# A Minibinder for a Fungal Cyclin-Dependent Kinase Regulatory Subunit

The target is a fungal regulatory subunit of cyclin-dependent kinases, the enzymes that drive the cell cycle.

Target sequence: MLSDGRESESSYNSGSGKMSEADQKKAKDISDHEEDIMYSARYSDDHHEYRHVNLPREIARWVPQGRLMTEQEWRGLGVKQSPGWYHYMLHGPEPHILLFKRDK

The starting minibinder has 67 residues: GPPYYYENEEIIQIKRRVKGKTYTAHVNVMGKEALLMIHQGKKPAAWLFKSKEKALAAVDKIIEELQ

Here is the predicted structure of the unmutated complex.
Amino acid sequence: MLSDGRESESSYNSGSGKMSEADQKKAKDISDHEEDIMYSARYSDDHHEYRHVNLPREIARWVPQGRLMTEQEWRGLGVKQSPGWYHYMLHGPEPHILLFKRDK
Amino acid sequence: GPPYYYENEEIIQIKRRVKGKTYTAHVNVMGKEALLMIHQGKKPAAWLFKSKEKALAAVDKIIEELQ
């Protein structure tokens, strides 16, 4: 609606195209730092493969506290790995280290 | 370009049998630091150490604490 006293400033966008400042910072942190994500080699026991991923501080601040992430969530942080991996362990002292498991 | 992998990574698998249970631990050495991981049960756990030697020295103590 552009007919009130502020309508000459039709920069208003209340739809899905507007991001909060927090959302904008998160997107920038990920874009700027995804190349700093470090991936371990895979290692295994008799039943599973394992890998951990070390996040730079600028991305790690966006990791949810106290819960495991879904695939969509950790891919949204910039982690790039094949399907089948799941975030299976919380390492509270070092939240920047994400621990992944995959069935053999 | 990504993904970046640790260049001097060493991964050590350690199996221990304590009171009839088998524990599998991995020590992942990444430069000076080492991540000890034990993949037991519903509550697997990990610990970061400042050296390979400290991680290796802690394995049996930590497995005992998981009893």

The target's site runs from helical E35 and D36 through a loop spanning I37 to D46. It continues over strand residues Y50, H52, N54, I97 and L99, and loop residues Y88, M89, H91 and E94. The binder meets it with an N-terminal loop and four strands.

All structures and changes in binding described here are computed, and none is confirmed by measurement. Each mutant is built on the baseline, the best design so far, and compared with it. Every swap is in the binder.

## 1. H39L

H39, on the binder's third strand, rests against target Y50 and Y88 and hydrogen-bonds to Y88. The predicted effect of H39L on binding is unfavorable, and the baseline stands.

The mutant cannot be placed reliably on the target. Leucine has no polar side-chain atoms, so losing the bond to Y88 is a plausible cause.

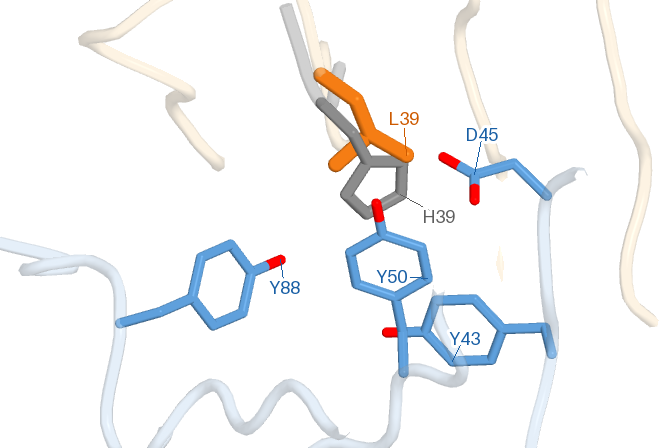
The H39L swap near target Y50 and Y88, with the old side chain gray, the new one orange and target residues blue. Only one of the repeated predictions is pictured each time, with dashes for its possible hydrogen bonds; the text counts only contacts that most of the models share.

## 2. P2V+K15E

Binder P2, in the N-terminal loop, has no lasting target contact, while K15 on the first strand forms a salt bridge with target D46. P2V+K15E is probably a worse binder, by prediction, and is dropped.

No dependable complex emerges. Placing a negative charge beside D46 may cause repulsion, but the two swaps are not tested separately.

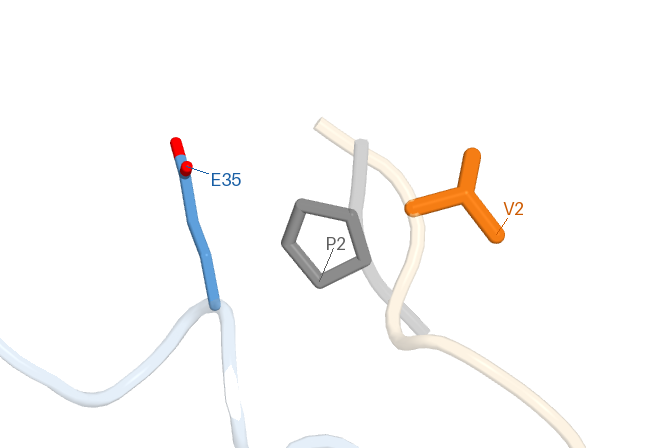
The P2V swap, with target E35.

## 3. H26F

H26, on the binder's second strand, lies against target Y43 and hydrogen-bonds to the backbone of S44. For H26F, computed binding is about unchanged, so histidine stays.

Phenylalanine gives up the hydrogen bond but touches both Y43 and S44. A flat aromatic ring apparently does enough here to compensate.

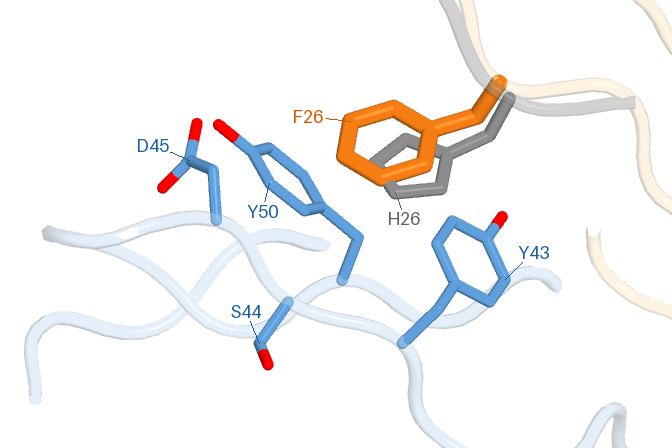
The H26F swap beside target Y43 and S44.

## 4. Y4K

Binder Y4, in the N-terminal loop, contacts target E35 and makes a backbone-to-backbone hydrogen bond with Y39. In brief, the prediction for Y4K is much better, and it becomes the baseline.

Lysine keeps both interactions, reaches target M38 and D36, and forms a salt bridge with D36. A flexible, positively charged side chain likely suits this acidic helix better than tyrosine does. Small contact shifts also appear along the binder's strands.

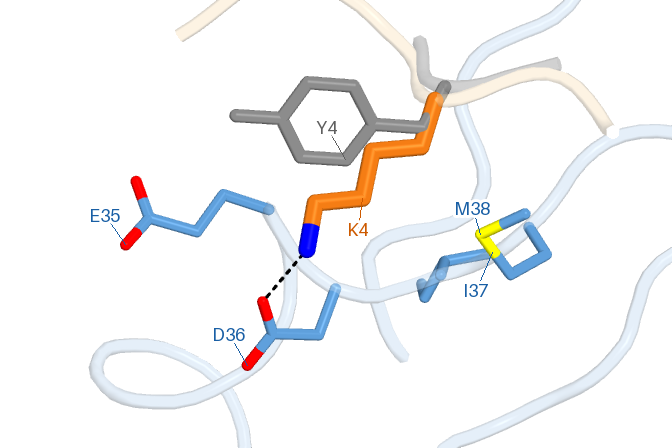
The Y4K swap near target E35, D36 and M38.

## 5. M37S

M37, on the binder's third strand, sits against target Y43 and L99. As a variant of the baseline, M37S is predicted to be a stronger binder and is carried forward.

Serine only grazes those residues, while binder N28 gains contact with Y43. Binder K4 and I11 lose some packing. Methionine may have crowded the interface, with the smaller residue letting its neighbors settle closer.

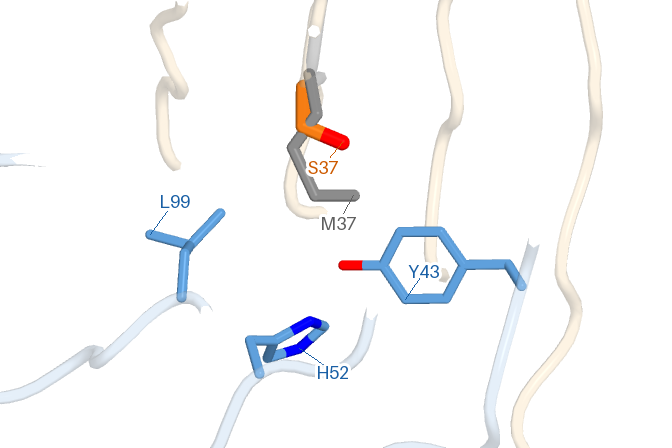
The M37S swap near target Y43 and L99.

## 6. L35H

Binder L35, also on the third strand, contacts target H52 and I97. L35H has a strongly unfavorable predicted effect, and leucine is retained.

Histidine reaches the same partners, though binder A46 loses touch with target L99. The likely problem is chemical: a polar ring is costly to bury against the hydrocarbon of I97.

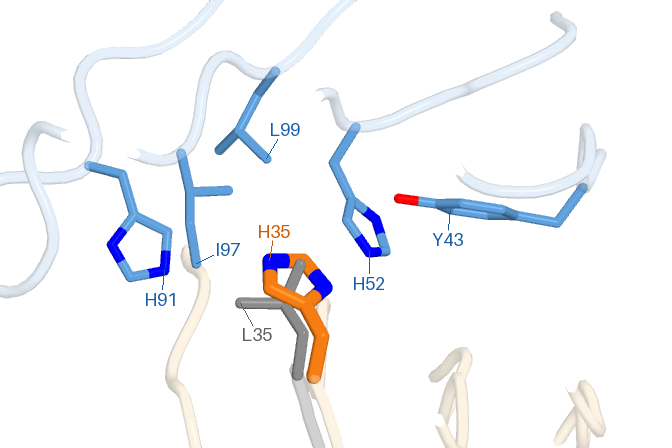
The L35H swap near target H52, I97 and L99.

## 7. H39I

In the current baseline, binder H39 touches target Y50 and hydrogen-bonds to Y88. The modelling marks H39I as a probable worse binder, and it is set aside.

Isoleucine preserves the Y50 contact but cannot bond to Y88. As with leucine, hydrophobic bulk seems a poor substitute for that polar link.

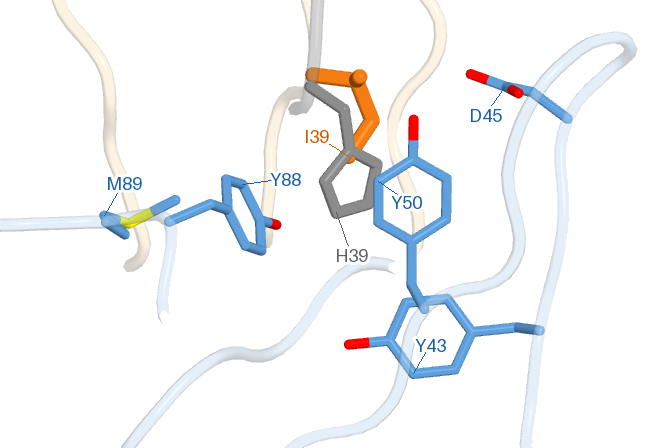
The H39I swap beside target Y50 and Y88.

## 8. H26N

Binder H26 meets target Y43 with its ring and the S44 backbone with a hydrogen bond. With H26N, predicted binding is greatly weakened, and the baseline holds.

Asparagine still touches Y43 but loses the bond, while binder H39 gains packing with Y88. Phenylalanine lost the same bond without penalty, which suggests that the ring's broad surface is what asparagine fails to replace.

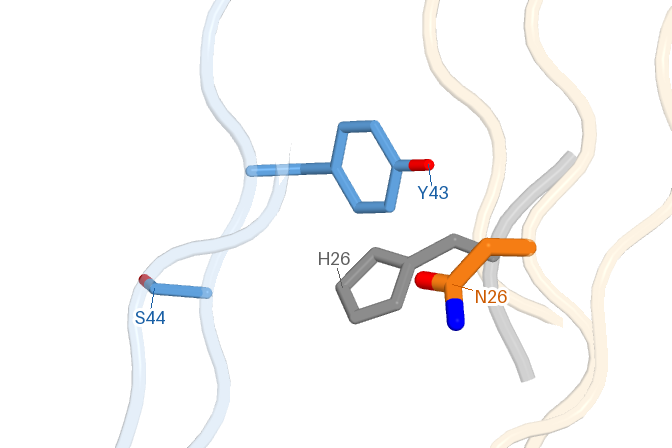
The H26N swap beside target Y43 and S44.

## 9. Y6F

Binder Y6, in the N-terminal loop, lies along target M38, Y39 and S40 and hydrogen-bonds to N54. In a word, the prediction for Y6F is neutral, so tyrosine remains.

Phenylalanine touches all of these residues without the hydrogen bond, implying that the hydroxyl adds little. Elsewhere, binder I11 regains target A41, and binder A46 loses its bond to H91.

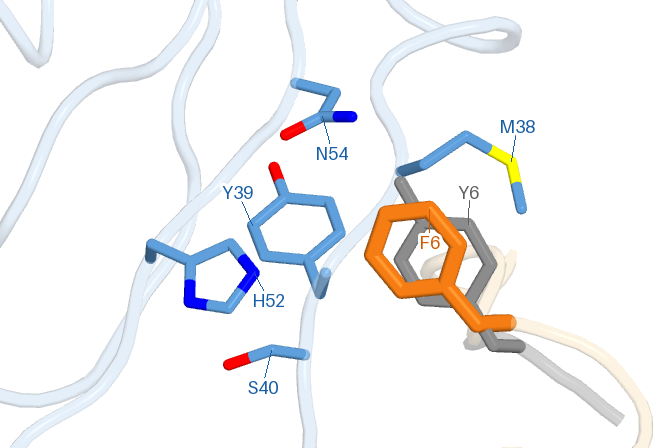
The Y6F swap among target M38, Y39, S40 and N54.

## 10. P44F+A45G

On the binder's fourth strand, P44 contacts target Y88 and M89, and A45 just brushes M89. P44F+A45G is expected to bind more strongly than the baseline and replaces it.

F44 keeps proline's partners, and G45 remains marginal. Binder K15 regains its salt bridge with D46, T24 meets D45, and H39 packs against Y88. A larger ring may cover Y88 and M89 better, or glycine may ease the strand's fit; neither swap can be credited alone.

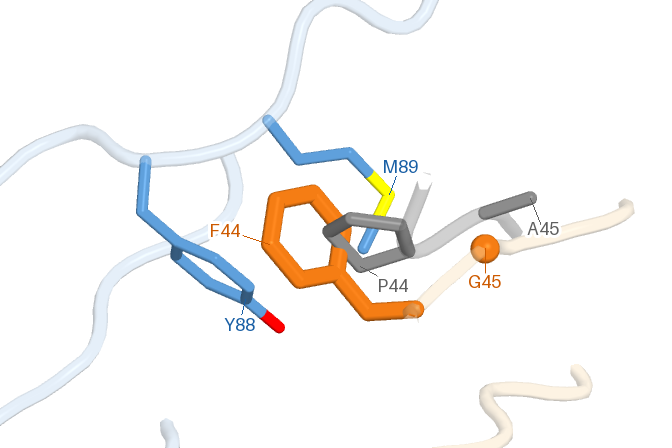
The P44F+A45G swaps near target Y88 and M89.

## 11. Q13M

Q13, on the binder's first strand, hydrogen-bonds to the backbone of target S44. The computed effect of Q13M is unfavorable, and glutamine stays.

Methionine makes only glancing contact with S44. It is similar in length but lacks the amide, so it probably forfeits the bond without gaining useful packing.

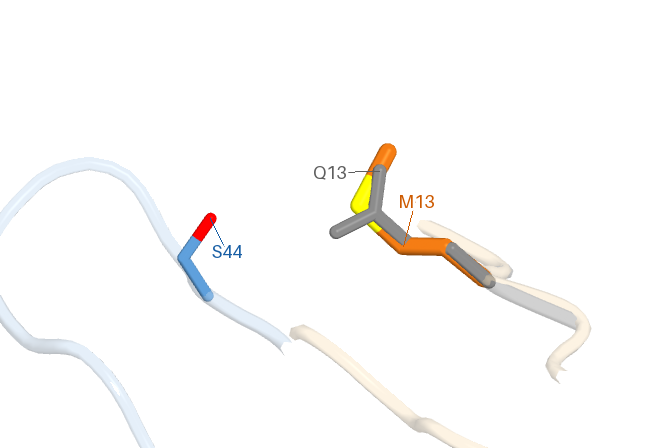
The Q13M swap beside target S44.

## 12. P3G+L35Y

Binder P3 rests on target Y39, and L35 on target H52 and I97. P3G+L35Y is predicted to be a much worse binder and is discarded.

Glycine merely skims the target. Tyrosine adds contacts with H91 and L99, but binder L48 loses I97, and the N-terminal loop finds new partners in target I37 and K80. A looser loop or an oversized residue at 35 could be responsible; added contacts need not mean a better fit.

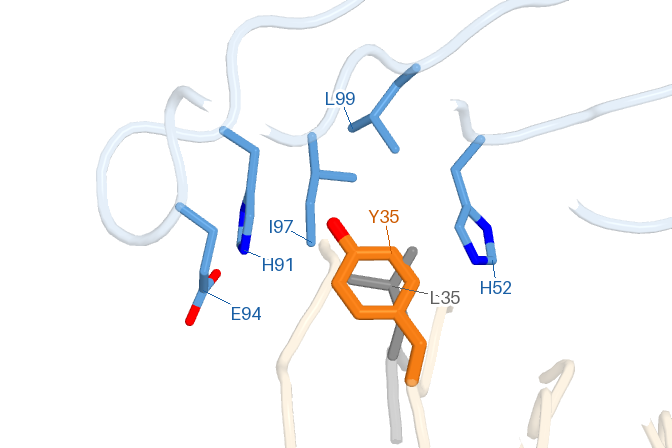
The L35Y swap among target H52, H91, I97 and L99.

## 13. N28P+G45A

N28, on the binder's second strand, contacts target Y43 and H52, while G45 lightly touches M89. For N28P+G45A, computed binding falls sharply, and neither swap is kept.

Proline retains both partners, and alanine has no persistent contact, so the contacts explain little. Proline lacks a backbone NH and may disturb the binder's sheet, although G45A could also contribute.

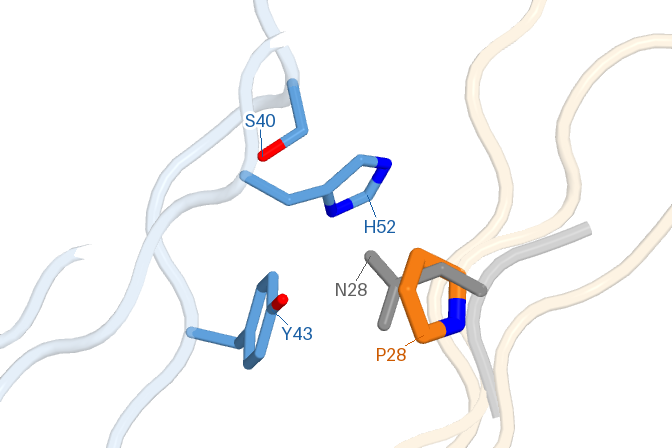
The N28P swap near target Y43 and H52.

## 14. A46F

Binder A46, on the fourth strand, fits against target M89 and L99, and its backbone hydrogen-bonds to H91. The short verdict predicted for A46F is much worse, so alanine stays.

Phenylalanine touches target G92 and L99 but loses M89 and the hydrogen bond. Its bulk probably pushes the strand away from the target.

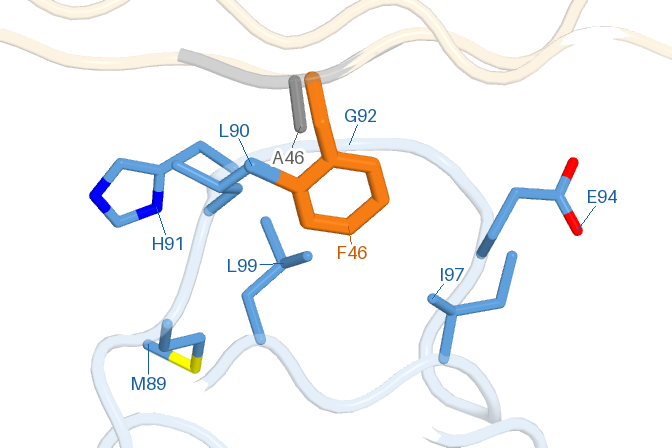
The A46F swap among target M89, H91, G92 and L99.

## 15. G1H

G1, at the binder's N-terminus, makes slight contact with target E35. G1H is predicted to bind about as well as the baseline and is not adopted.

Histidine lies against E35 and hydrogen-bonds to it, while binder H39 loses packing with Y88. A bond at a mobile, exposed chain end may be worth little because water competes for it.

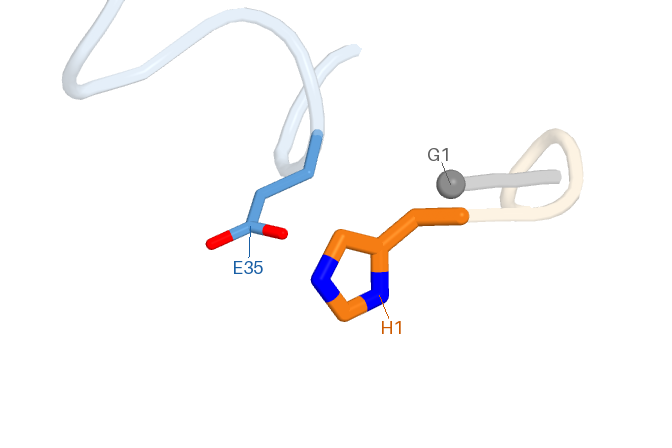
The G1H swap beside target E35.

## 16. H39A

Binder H39 contacts target Y50 and Y88, with a hydrogen bond to the latter. The modelled effect of H39A is strongly unfavorable, and histidine is kept.

Alanine retains only Y50, which binder F44 now also touches. Binder A46 loses both M89 and its bond to H91. Removing bulk as well as polarity seems to unsettle the neighboring strand.

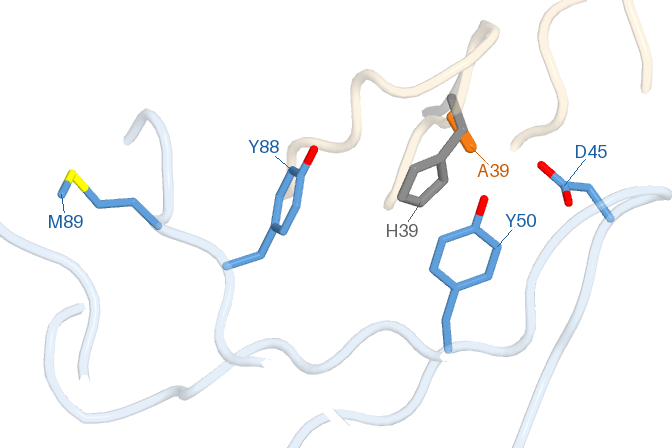
The H39A swap near target Y50, Y88 and M89.

## 17. S37W

Binder S37 has only faint contact with target Y43. By prediction, S37W is a far poorer binder, and serine remains.

The calculation finds no trustworthy binding arrangement. Together with the gain from replacing methionine with serine, this suggests that position 37 has little room for a large side chain.

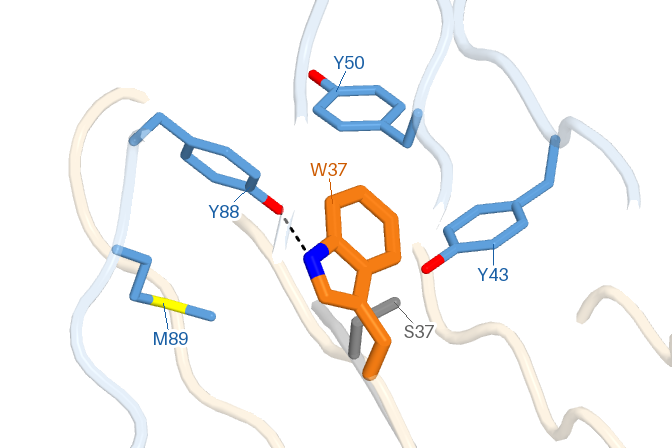
The S37W swap near target Y43, Y50, Y88 and M89.

## 18. Y5D

Binder Y5, in the N-terminal loop, lies against target Y39. With Y5D, predicted binding is much weakened, and the baseline is unchanged.

Aspartate scarcely reaches M38 and Y39, and binder H26 loses packing with S44. A short, charged side chain probably cannot replace the contact between aromatic rings.

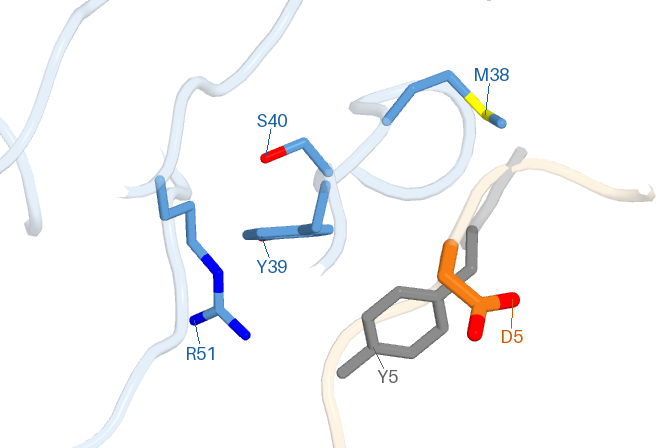
The Y5D swap near target M38 and Y39.

## 19. L35Y+G45A

Binder L35 sits against target H52 and I97, and G45 grazes M89. Put simply, L35Y+G45A is predicted to be much worse, and it is not carried forward.

No reliable complex is obtained. Each swap also appeared in another pair that fared badly, but neither is tested alone, so their shares of the loss remain uncertain.

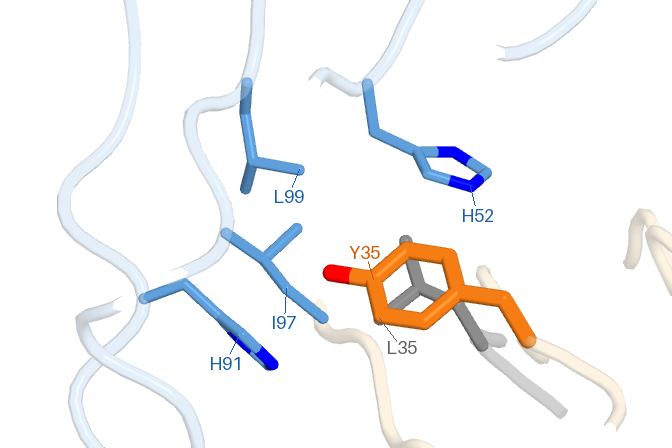
The L35Y swap near target H52, H91, I97 and L99.

## The resulting design

The best design carries Y4K+M37S+P44F+A45G and is predicted to bind far better than the starting design, with a confidently modelled interface.

Final sequence: GPPKYYENEEIIQIKRRVKGKTYTAHVNVMGKEALLSIHQGKKFGAWLFKSKEKALAAVDKIIEELQ

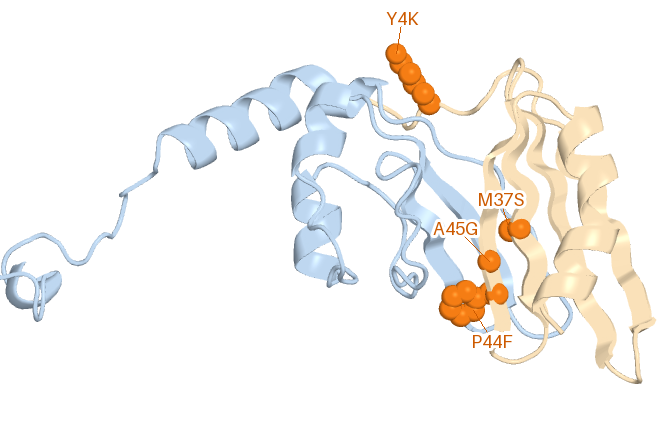
The whole final complex, with the target pale blue, the binder pale orange and side chains that differ from the start as orange spheres.

## What this target wants

Along the binder's N-terminal loop, the predictions favor lysine at 4, facing target E35 and D36, and aromatic rings at 5 and 6, against M38 to S40. At the target's Y43 to D46 stretch, they favor a hydrogen-bonding glutamine at 13 and histidine or phenylalanine at 26. Lysine at 15 complements D46, though its contribution is not isolated.

On the remaining strands, the predictions favor leucine at 35 against target H52 and I97, and histidine at 39 to bond with Y88. Small residues suit positions 37 and 46, the latter allowing a backbone bond to H91. F44 and G45 are favored as a pair beside Y88 and M89.

They disfavor bulk at 37 or 46, aliphatic replacements at 39, histidine at 35, methionine at 13 and the loss of a ring at 5 or 26. Glycine at 3, glutamate at 15, proline at 28 and tyrosine at 35 are also suspect, on the weaker evidence of paired swaps.